Biochemist: The target is the 17 kDa salivary protein SP02 from Phlebotomus.

Target sequence: MKQLPVILLASVFLIAKCRSEKPEYKCRRDFKTEDKNCFLSCTFKNCHFIDNKFRIERKNIENYKKFITDYKTLKPNVSEKDLEKHLLDCWDKFQKSPEASTRPEKCEKVNNFERCVIDKNIFDYPIYFNALKKINYITKV

Starting minibinder: MTKLEAYKKIKEILEEGYTSSAEETFNKLLDLLDEVEKEMPDDEEAKAMLEALLGVFASFIYVGLDPEPLDAMIEVVENDIKEEEAK

The predicted pose of the binder on its target:
Amino acid sequence: MKQLPVILLASVFLIAKCRSEKPEYKCRRDFKTEDKNCFLSCTFKNCHFIDNKFRIERKNIENYKKFITDYKTLKPNVSEKDLEKHLLDCWDKFQKSPEASTRPEKCEKVNNFERCVIDKNIFDYPIYFNALKKINYITKV
Amino acid sequence: MTKLEAYKKIKEILEEGYTSSAEETFNKLLDLLDEVEKEMPDDEEAKAMLEALLGVFASFIYVGLDPEPLDAMIEVVENDIKEEEAK
């Protein structure tokens, strides 16, 4: 295991993009009372799976798809085409969901998007959650 | 508190999650994050673990968490415990 396959190099670039290009503050405790459902959105902003205005654009979908594939979180018989179709379906539902005016509502839309993504039996959950842990290492320099 | 002690507390909280609501589990993890920040302010890995778990539970607060994702989170923290004990 002394060779670096292309997949490992892509994983290094994704990790750097999530943390070093835009290192964000750690997710805040001031979410305890009204905005506690916003912890996922904080992580997703840090990783550019959503933007700073809680929107999901094509770039954000591509970043999320790249995270999923680079960390090999899919079950063995799930193709990247199957993943892309599923992500676009969840993205369409997000775009069509009712407009959110408050921060908790915006965060809940993001939560609904994530639930849509992970509610389909295409992931190896231990691998997926370990990958989320790895990208949530917040290094503040 | 040590990193190993924090990870063991995380495991205990997650194990209670089979019989607790997602919101109760979230609140316990959030309280532990507060404790870790006070007692272990330089341990970014422990904080990142708790923040990742809080993010997952935040997405399930109002609908409940299925056992399979919870099993997976426990497996992840158990592996981190084993790694820490090997040091």
């Amino acid at each position: 295991m002394k060779q670096l396959p292309v997949i490992l190099l892509a994983s290094v670039f994704l990790i750097a993009k999530c943390r070093s290009e835009k290192p964000e503050y750690k997710c805040r405790r001031d979410f305890k009372t009204e905005d506690k459902n916003c912890f996922l959105s904080c992580t997703f902003k840090n990783c550019h799976f959503i933007d700073n205005k809680f929107r999901i654009e094509r770039k954000n979908i591509e970043n999320y798809k790249k995270f999923i594939t680079d960390y090999k979180t899919l079950k063995p018989n799930v193709s990247e085409k199957d993943l892309e179709k599923h992500l676009l379906d969840c993205w369409d539902k997000f775009q069509k969901s009712p407009e959110a005016s408050t921060r908790p509502e915006k965060c809940e839309k993001v939560n609904n998007f994530e639930r849509c993504v992970i509610d389909k039996n295409i992931f190896d959950y231990p691998i997926y959650f370990n990958a989320l842990k790895k990208i949530n290492y917040i290094t503040k320099v | 508190m040590t990193k190993l002690e924090a990870y063991k507390k995380i495991k205990e909280i997650l194990e209670e999650g089979y019989t607790s609501s997602a919101e109760e589990t979230f609140n316990k993890l959030l309280d532990l994050l507060d404790e870790v920040e006070k007692e272990m302010p330089d341990d970014e890995e422990a904080k990142a673990m708790l923040e990742a778990l809080l993010g997952v539970f935040a997405s399930f607060i109002y609908v409940g968490l299925d056992p399979e994702p919870l099993d997976a989170m426990i497996e992840v923290v158990e592996n981190d415990i084993k790694e820490e004990e090997a040091k």

Structural biologist: All structures and binding effects here are computed estimates, still to be confirmed by experiment.

Biochemist: The first design changes binder Glu37 to Tyr, Ala58 to Leu and Glu68 to Pro. What happens?

Structural biologist: The combination is predicted to be strongly deleterious. In the starting binder, our template, Ala58 rests against target Asn37, Glu68 meets target Tyr125, and Glu37 has no stable partner. The variant has no reliable binding pose. Leucine might crowd the interface, or proline disturb helix 4, but their effects can't be separated.

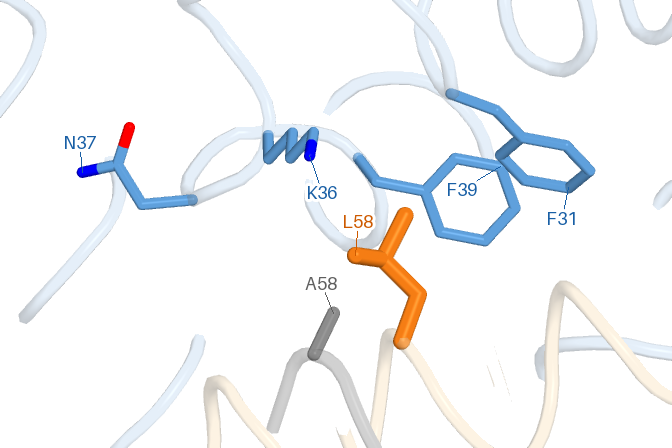
Ala58 to Leu near target Phe31, Lys36, Asn37 and Phe39, with the old side chain gray, the new one orange and target residues blue. Here and below, any dashes link polar atoms that lie close in one sampled model; the description keeps to bonds found in a majority of the models.

Biochemist: What about Asn27 to Trp, in the binder's helix 2?

Structural biologist: That is predicted to be neutral. Asparagine only grazes target Lys36, whereas tryptophan lies against it. Binder Glu51 gains a salt bridge to target Lys140, while binder Leu30 loses target Lys32. The gains and losses may cancel, and the template stays.

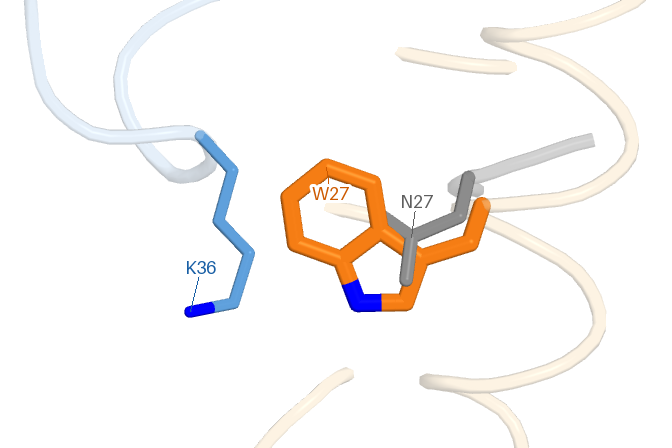
Asn27 to Trp beside target Lys36.

Biochemist: And binder Ser59 to Tyr, in helix 3?

Structural biologist: It is predicted to be strongly deleterious. Serine sits against target Asn111 and makes a backbone hydrogen bond with target Arg115. With tyrosine, the binder can't be placed with confidence, probably because the ring needs more room than this close approach allows.

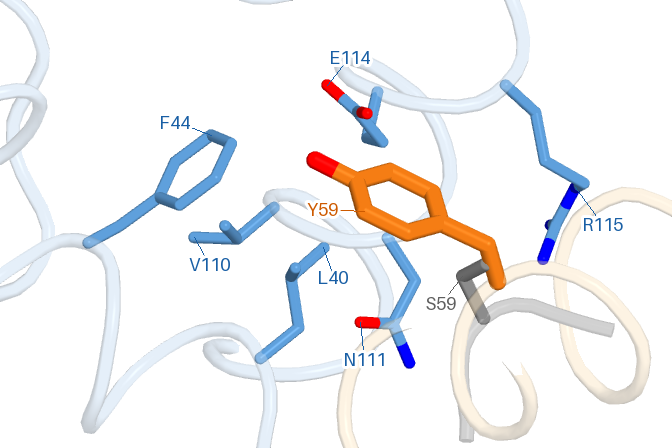
Ser59 to Tyr, overlaid on the earlier pose, near target Leu40, Phe44, Asn111, Glu114 and Arg115.

Biochemist: How does Ala72 to Leu fare, in the binder's helix 4?

Structural biologist: This mutation, too, is predicted to be strongly deleterious. Alanine nestles against target Tyr125, Pro126 and Phe129, and leucine leaves no convincing pose. A hydrophobic patch doesn't always welcome a bigger hydrophobic residue; a methyl group may already fill the space.

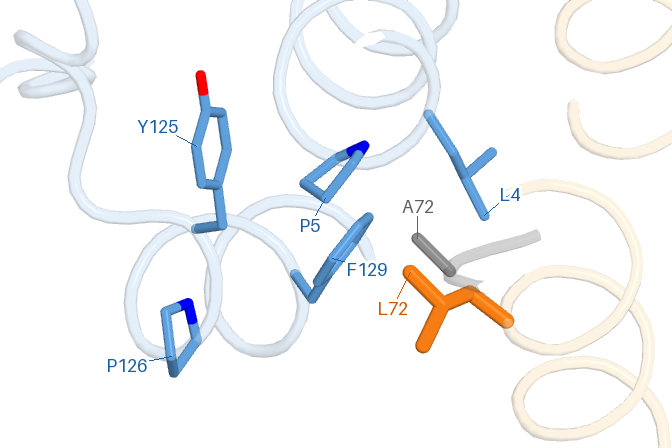
Ala72 to Leu near target Tyr125, Pro126 and Phe129.

Biochemist: Suppose the binder takes Ala48 to Lys and Val76 to Thr.

Structural biologist: Together they are predicted to be strongly deleterious. Ala48 in helix 3 touches target Asn136 and Tyr137, and Val76 in helix 4 touches target Asn130. No dependable complex emerges afterward. Lysine's length and charge or threonine's polarity could be responsible, so we keep the starting template.

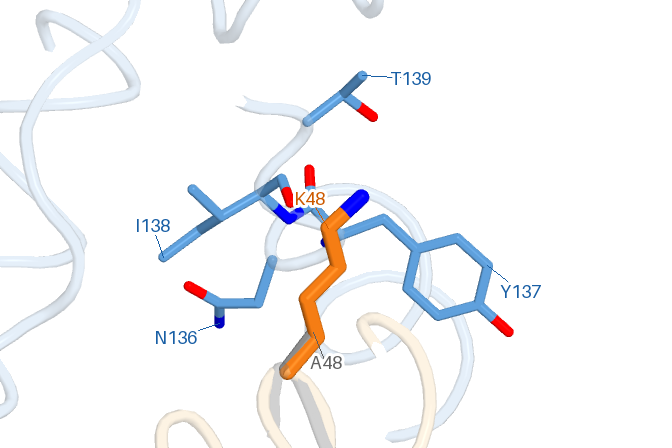
Ala48 to Lys, overlaid on the earlier pose, near target Asn136, Tyr137 and Ile138.

Biochemist: What does Tyr62 to Pro do, in the binder loop after helix 3?

Structural biologist: It is predicted to be beneficial, and becomes the template. Tyrosine leans on target Glu108, while proline only brushes Glu108 and Arg115, so local contacts don't explain the gain. Proline may stiffen the loop. Farther off, binder Leu33 reaches target Phe39, and binder Glu37 forms a salt bridge with target Arg28.

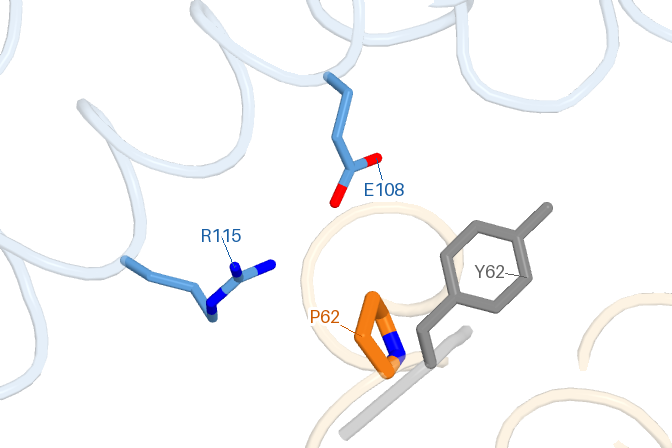
Tyr62 to Pro near target Glu108 and Arg115.

Biochemist: And Gly55 to Met, in the binder's helix 3?

Structural biologist: This is predicted to be beneficial and is carried forward. Glycine hardly reaches target Phe39 and Leu40, but methionine packs against both, plus Thr43 and Phe44. Its flexible side chain seems to fill a vacant, largely hydrophobic pocket, and it also suits a helix better than glycine. That apparently outweighs binder Leu30 and Leu33 slipping off target Phe39.

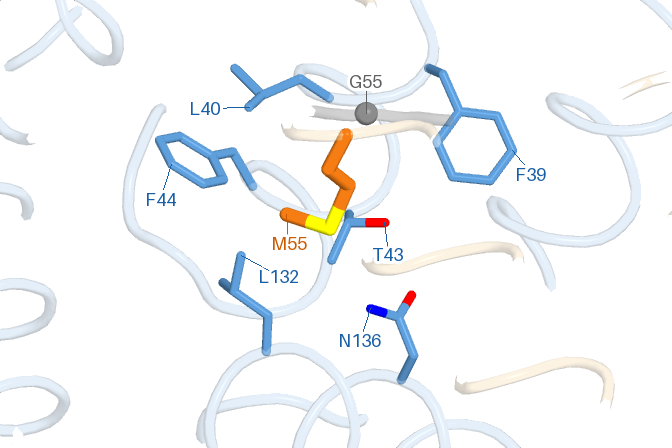
Gly55 to Met among target Phe39, Leu40, Thr43 and Phe44.

Biochemist: What if binder Phe26 and Met49 both go to Gln?

Structural biologist: The pair is predicted to be neutral, so the template stands. Position 26 still touches target Lys36, while position 49 moves from target Lys133 to Tyr137. The pose shifts, bringing binder Leu30 against target Lys36 and Phe39, which may compensate for the loss of two hydrophobic side chains.

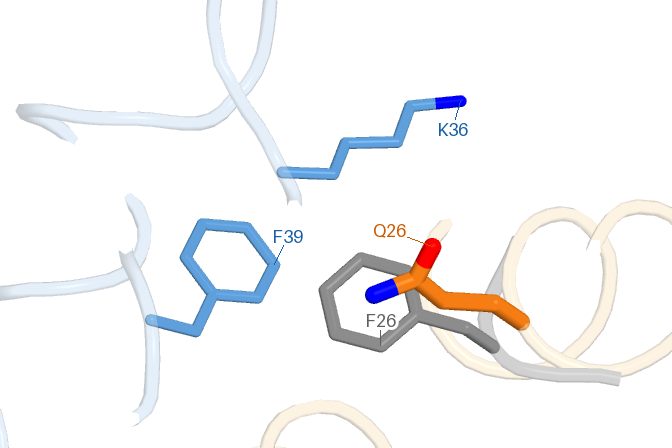
Phe26 to Gln near target Lys36 and Phe39.

Biochemist: How about binder Phe60 to Met, at the end of helix 3?

Structural biologist: Again the change is predicted to be neutral, and isn't kept. The ring lies on target Arg115 and Ile118, whereas methionine finds no lasting contact. Binder Ser59 loses its backbone hydrogen bond to target Arg115, but binder Ala58 gains one to target Asn111, perhaps making up the difference.

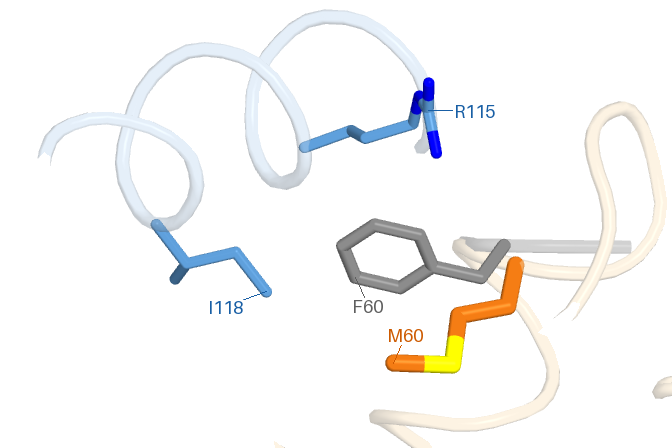
Phe60 to Met near target Arg115 and Ile118.

Biochemist: Back at binder position 55, what about Met55 to Phe?

Structural biologist: That is predicted to be strongly deleterious. Phenylalanine keeps methionine's partners and adds target Leu132, yet binder Ala48 and Glu51 lose target Asn136, and binder Ser59 loses target Asn111. The rigid ring may lever helix 3 out of place, so extra contacts needn't mean a better fit. Methionine stays.

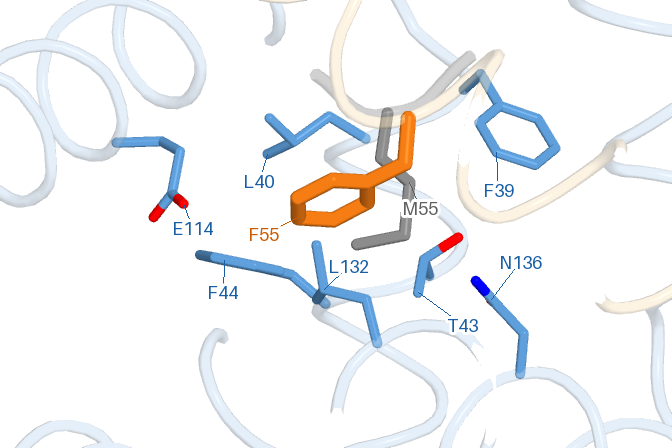
Met55 to Phe among target Phe39, Leu40, Thr43, Phe44 and Leu132.

Biochemist: And a binder with Ala48 to Leu, Ala72 to Leu and Met73 to Leu?

Structural biologist: This design is predicted to be strongly deleterious. In the template, Ala48 meets target Asn136 and Tyr137, while Ala72 and Met73 share target Phe129. The variant has no trustworthy pose. Leu72 alone has that effect on the starting binder, so it may be enough here, and we learn little about the other two.

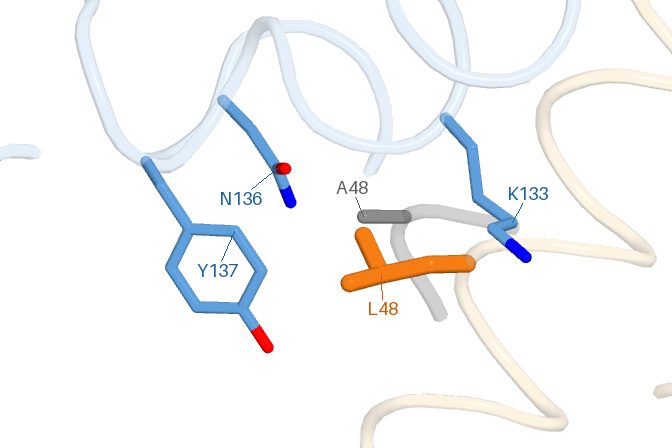
Ala48 to Leu near target Lys133, Asn136 and Tyr137.

Biochemist: What comes of binder Glu51 to Ala with Pro69 to Ile?

Structural biologist: They are predicted to be beneficial, and both enter the template. Position 51 gives up salt bridges to target Arg28 and Lys140 but still touches Phe39 and Asn136. Position 69 keeps target Tyr125 and loses Phe129. These losses don't explain the improvement. Alanine may steady helix 3, or removing proline may help helix 4, but neither is tested alone.

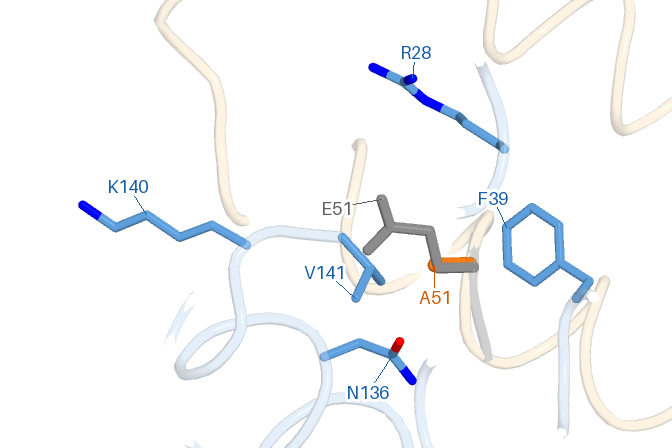
Glu51 to Ala near target Arg28, Phe39, Asn136 and Lys140.

Biochemist: And Leu54 to Phe, in the binder's helix 3?

Structural biologist: It is predicted to be neutral. Leucine contacts target Phe39, and phenylalanine reaches Phe31 as well. There seems to be room for a ring but no net advantage, so leucine remains.

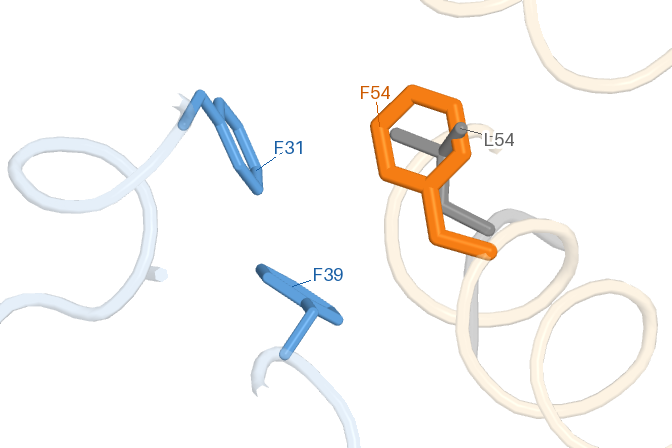
Leu54 to Phe beside target Phe31 and Phe39.

Biochemist: How do binder Phe26 to Leu and Glu45 to Lys compare with the template?

Structural biologist: Their joint effect is predicted to be neutral, and neither is retained. Leucine preserves the contact with target Lys36, and lysine settles against target Tyr137, which glutamate only skims. Binder Glu68 loses target Tyr125. Taken with the glutamine variant, this suggests position 26 needn't be aromatic.

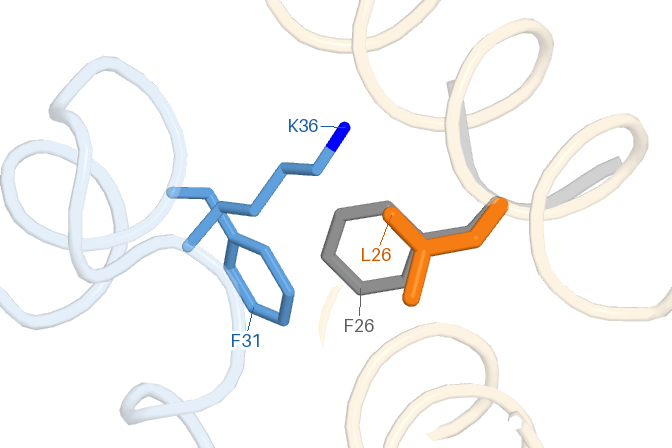
Phe26 to Leu near target Phe31 and Lys36.

Biochemist: What about binder Asn27 to Asp, Ala51 to Asp and Ser59 to Thr?

Structural biologist: The set is predicted to be beneficial and becomes the template. Asp27 turns a hydrogen bond with target Lys36 into a salt bridge. Asp51 loses target Phe39 but pairs with Arg28. Thr59 keeps the backbone bond to target Arg115 and packs against Asn111, Glu114 and Arg115, so an added methyl seems to fit where tyrosine's ring doesn't. Charge pairing and snugger packing could both contribute.

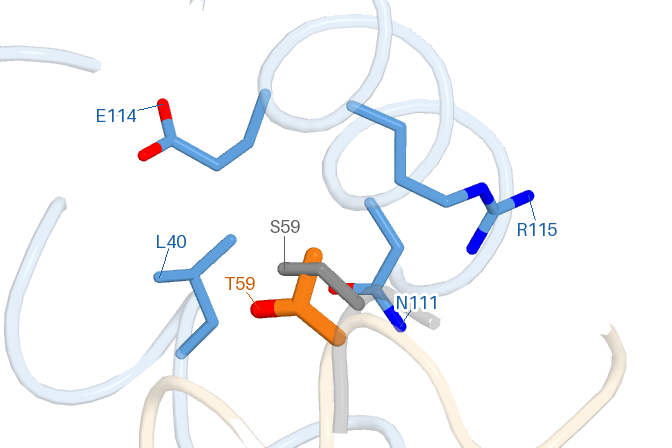
Ser59 to Thr near target Asn111, Glu114 and Arg115.

Biochemist: And Leu33 to Ala with Glu37 to Asp, in the binder's helix 2?

Structural biologist: Shortening both is predicted to be neutral, leaving the template unchanged. Position 33 still touches target Arg28, and position 37 keeps its salt bridge to it. The long, flexible arginine can probably adapt to shorter partners.

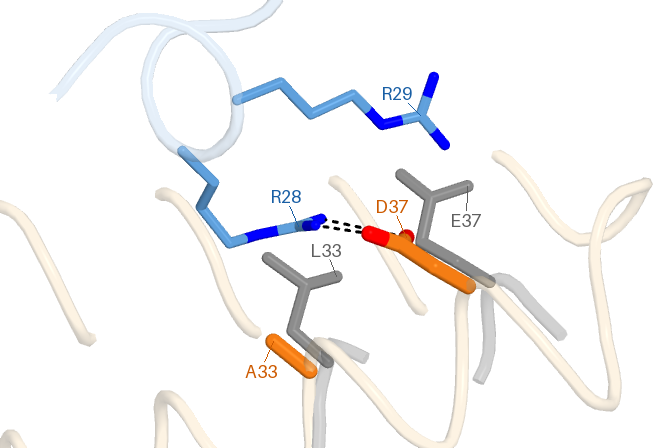
Leu33 to Ala and Glu37 to Asp near target Arg28 and Arg29.

Biochemist: Which design is best overall?

Structural biologist: The one carrying Asn27 to Asp, Glu51 to Asp, Gly55 to Met, Ser59 to Thr, Tyr62 to Pro and Pro69 to Ile. It is predicted to be far better than the start, with a confidently modelled interface.

Final minibinder: MTKLEAYKKIKEILEEGYTSSAEETFDKLLDLLDEVEKEMPDDEEAKAMLDALLMVFATFIPVGLDPEILDAMIEVVENDIKEEEAK

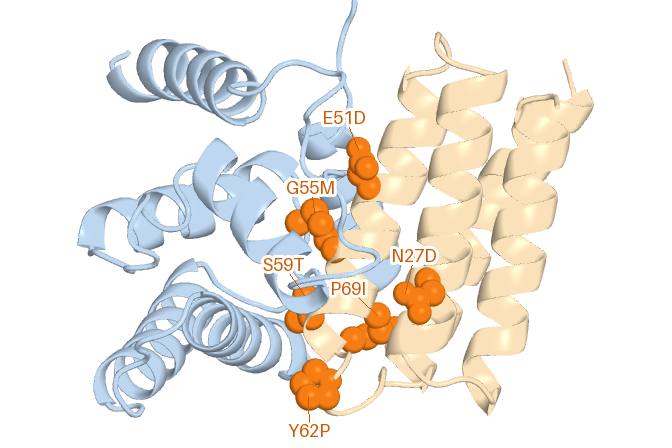
The final complex, with the target pale blue, the binder pale orange and side chains that differ from the start as orange spheres.

Biochemist: So what does this target want from a binder?

Structural biologist: The predictions favor a flexible hydrophobic residue, methionine, at binder position 55, against target Phe39, Leu40, Thr43 and Phe44. They favor a small residue at 59, beside target Asn111 and Arg115, and proline in the loop at 62. Binder helix 4 covers target Tyr125, Pro126 and Phe129, with alanine preferred at 72. The best model also has binder acids facing target Arg28, Lys32, Lys36 and Lys133, though no single salt bridge is shown to be essential, and the gains involving 27, 51, Thr59 and Ile69 all come in combinations.

Positions 26, 33, 54 and 60 appear more forgiving. The predictions argue against aromatic rings at 55 or 59 and leucine at 72. Enlarging Ala48 or Ala58 also calls for caution, though that evidence comes only from combined mutations.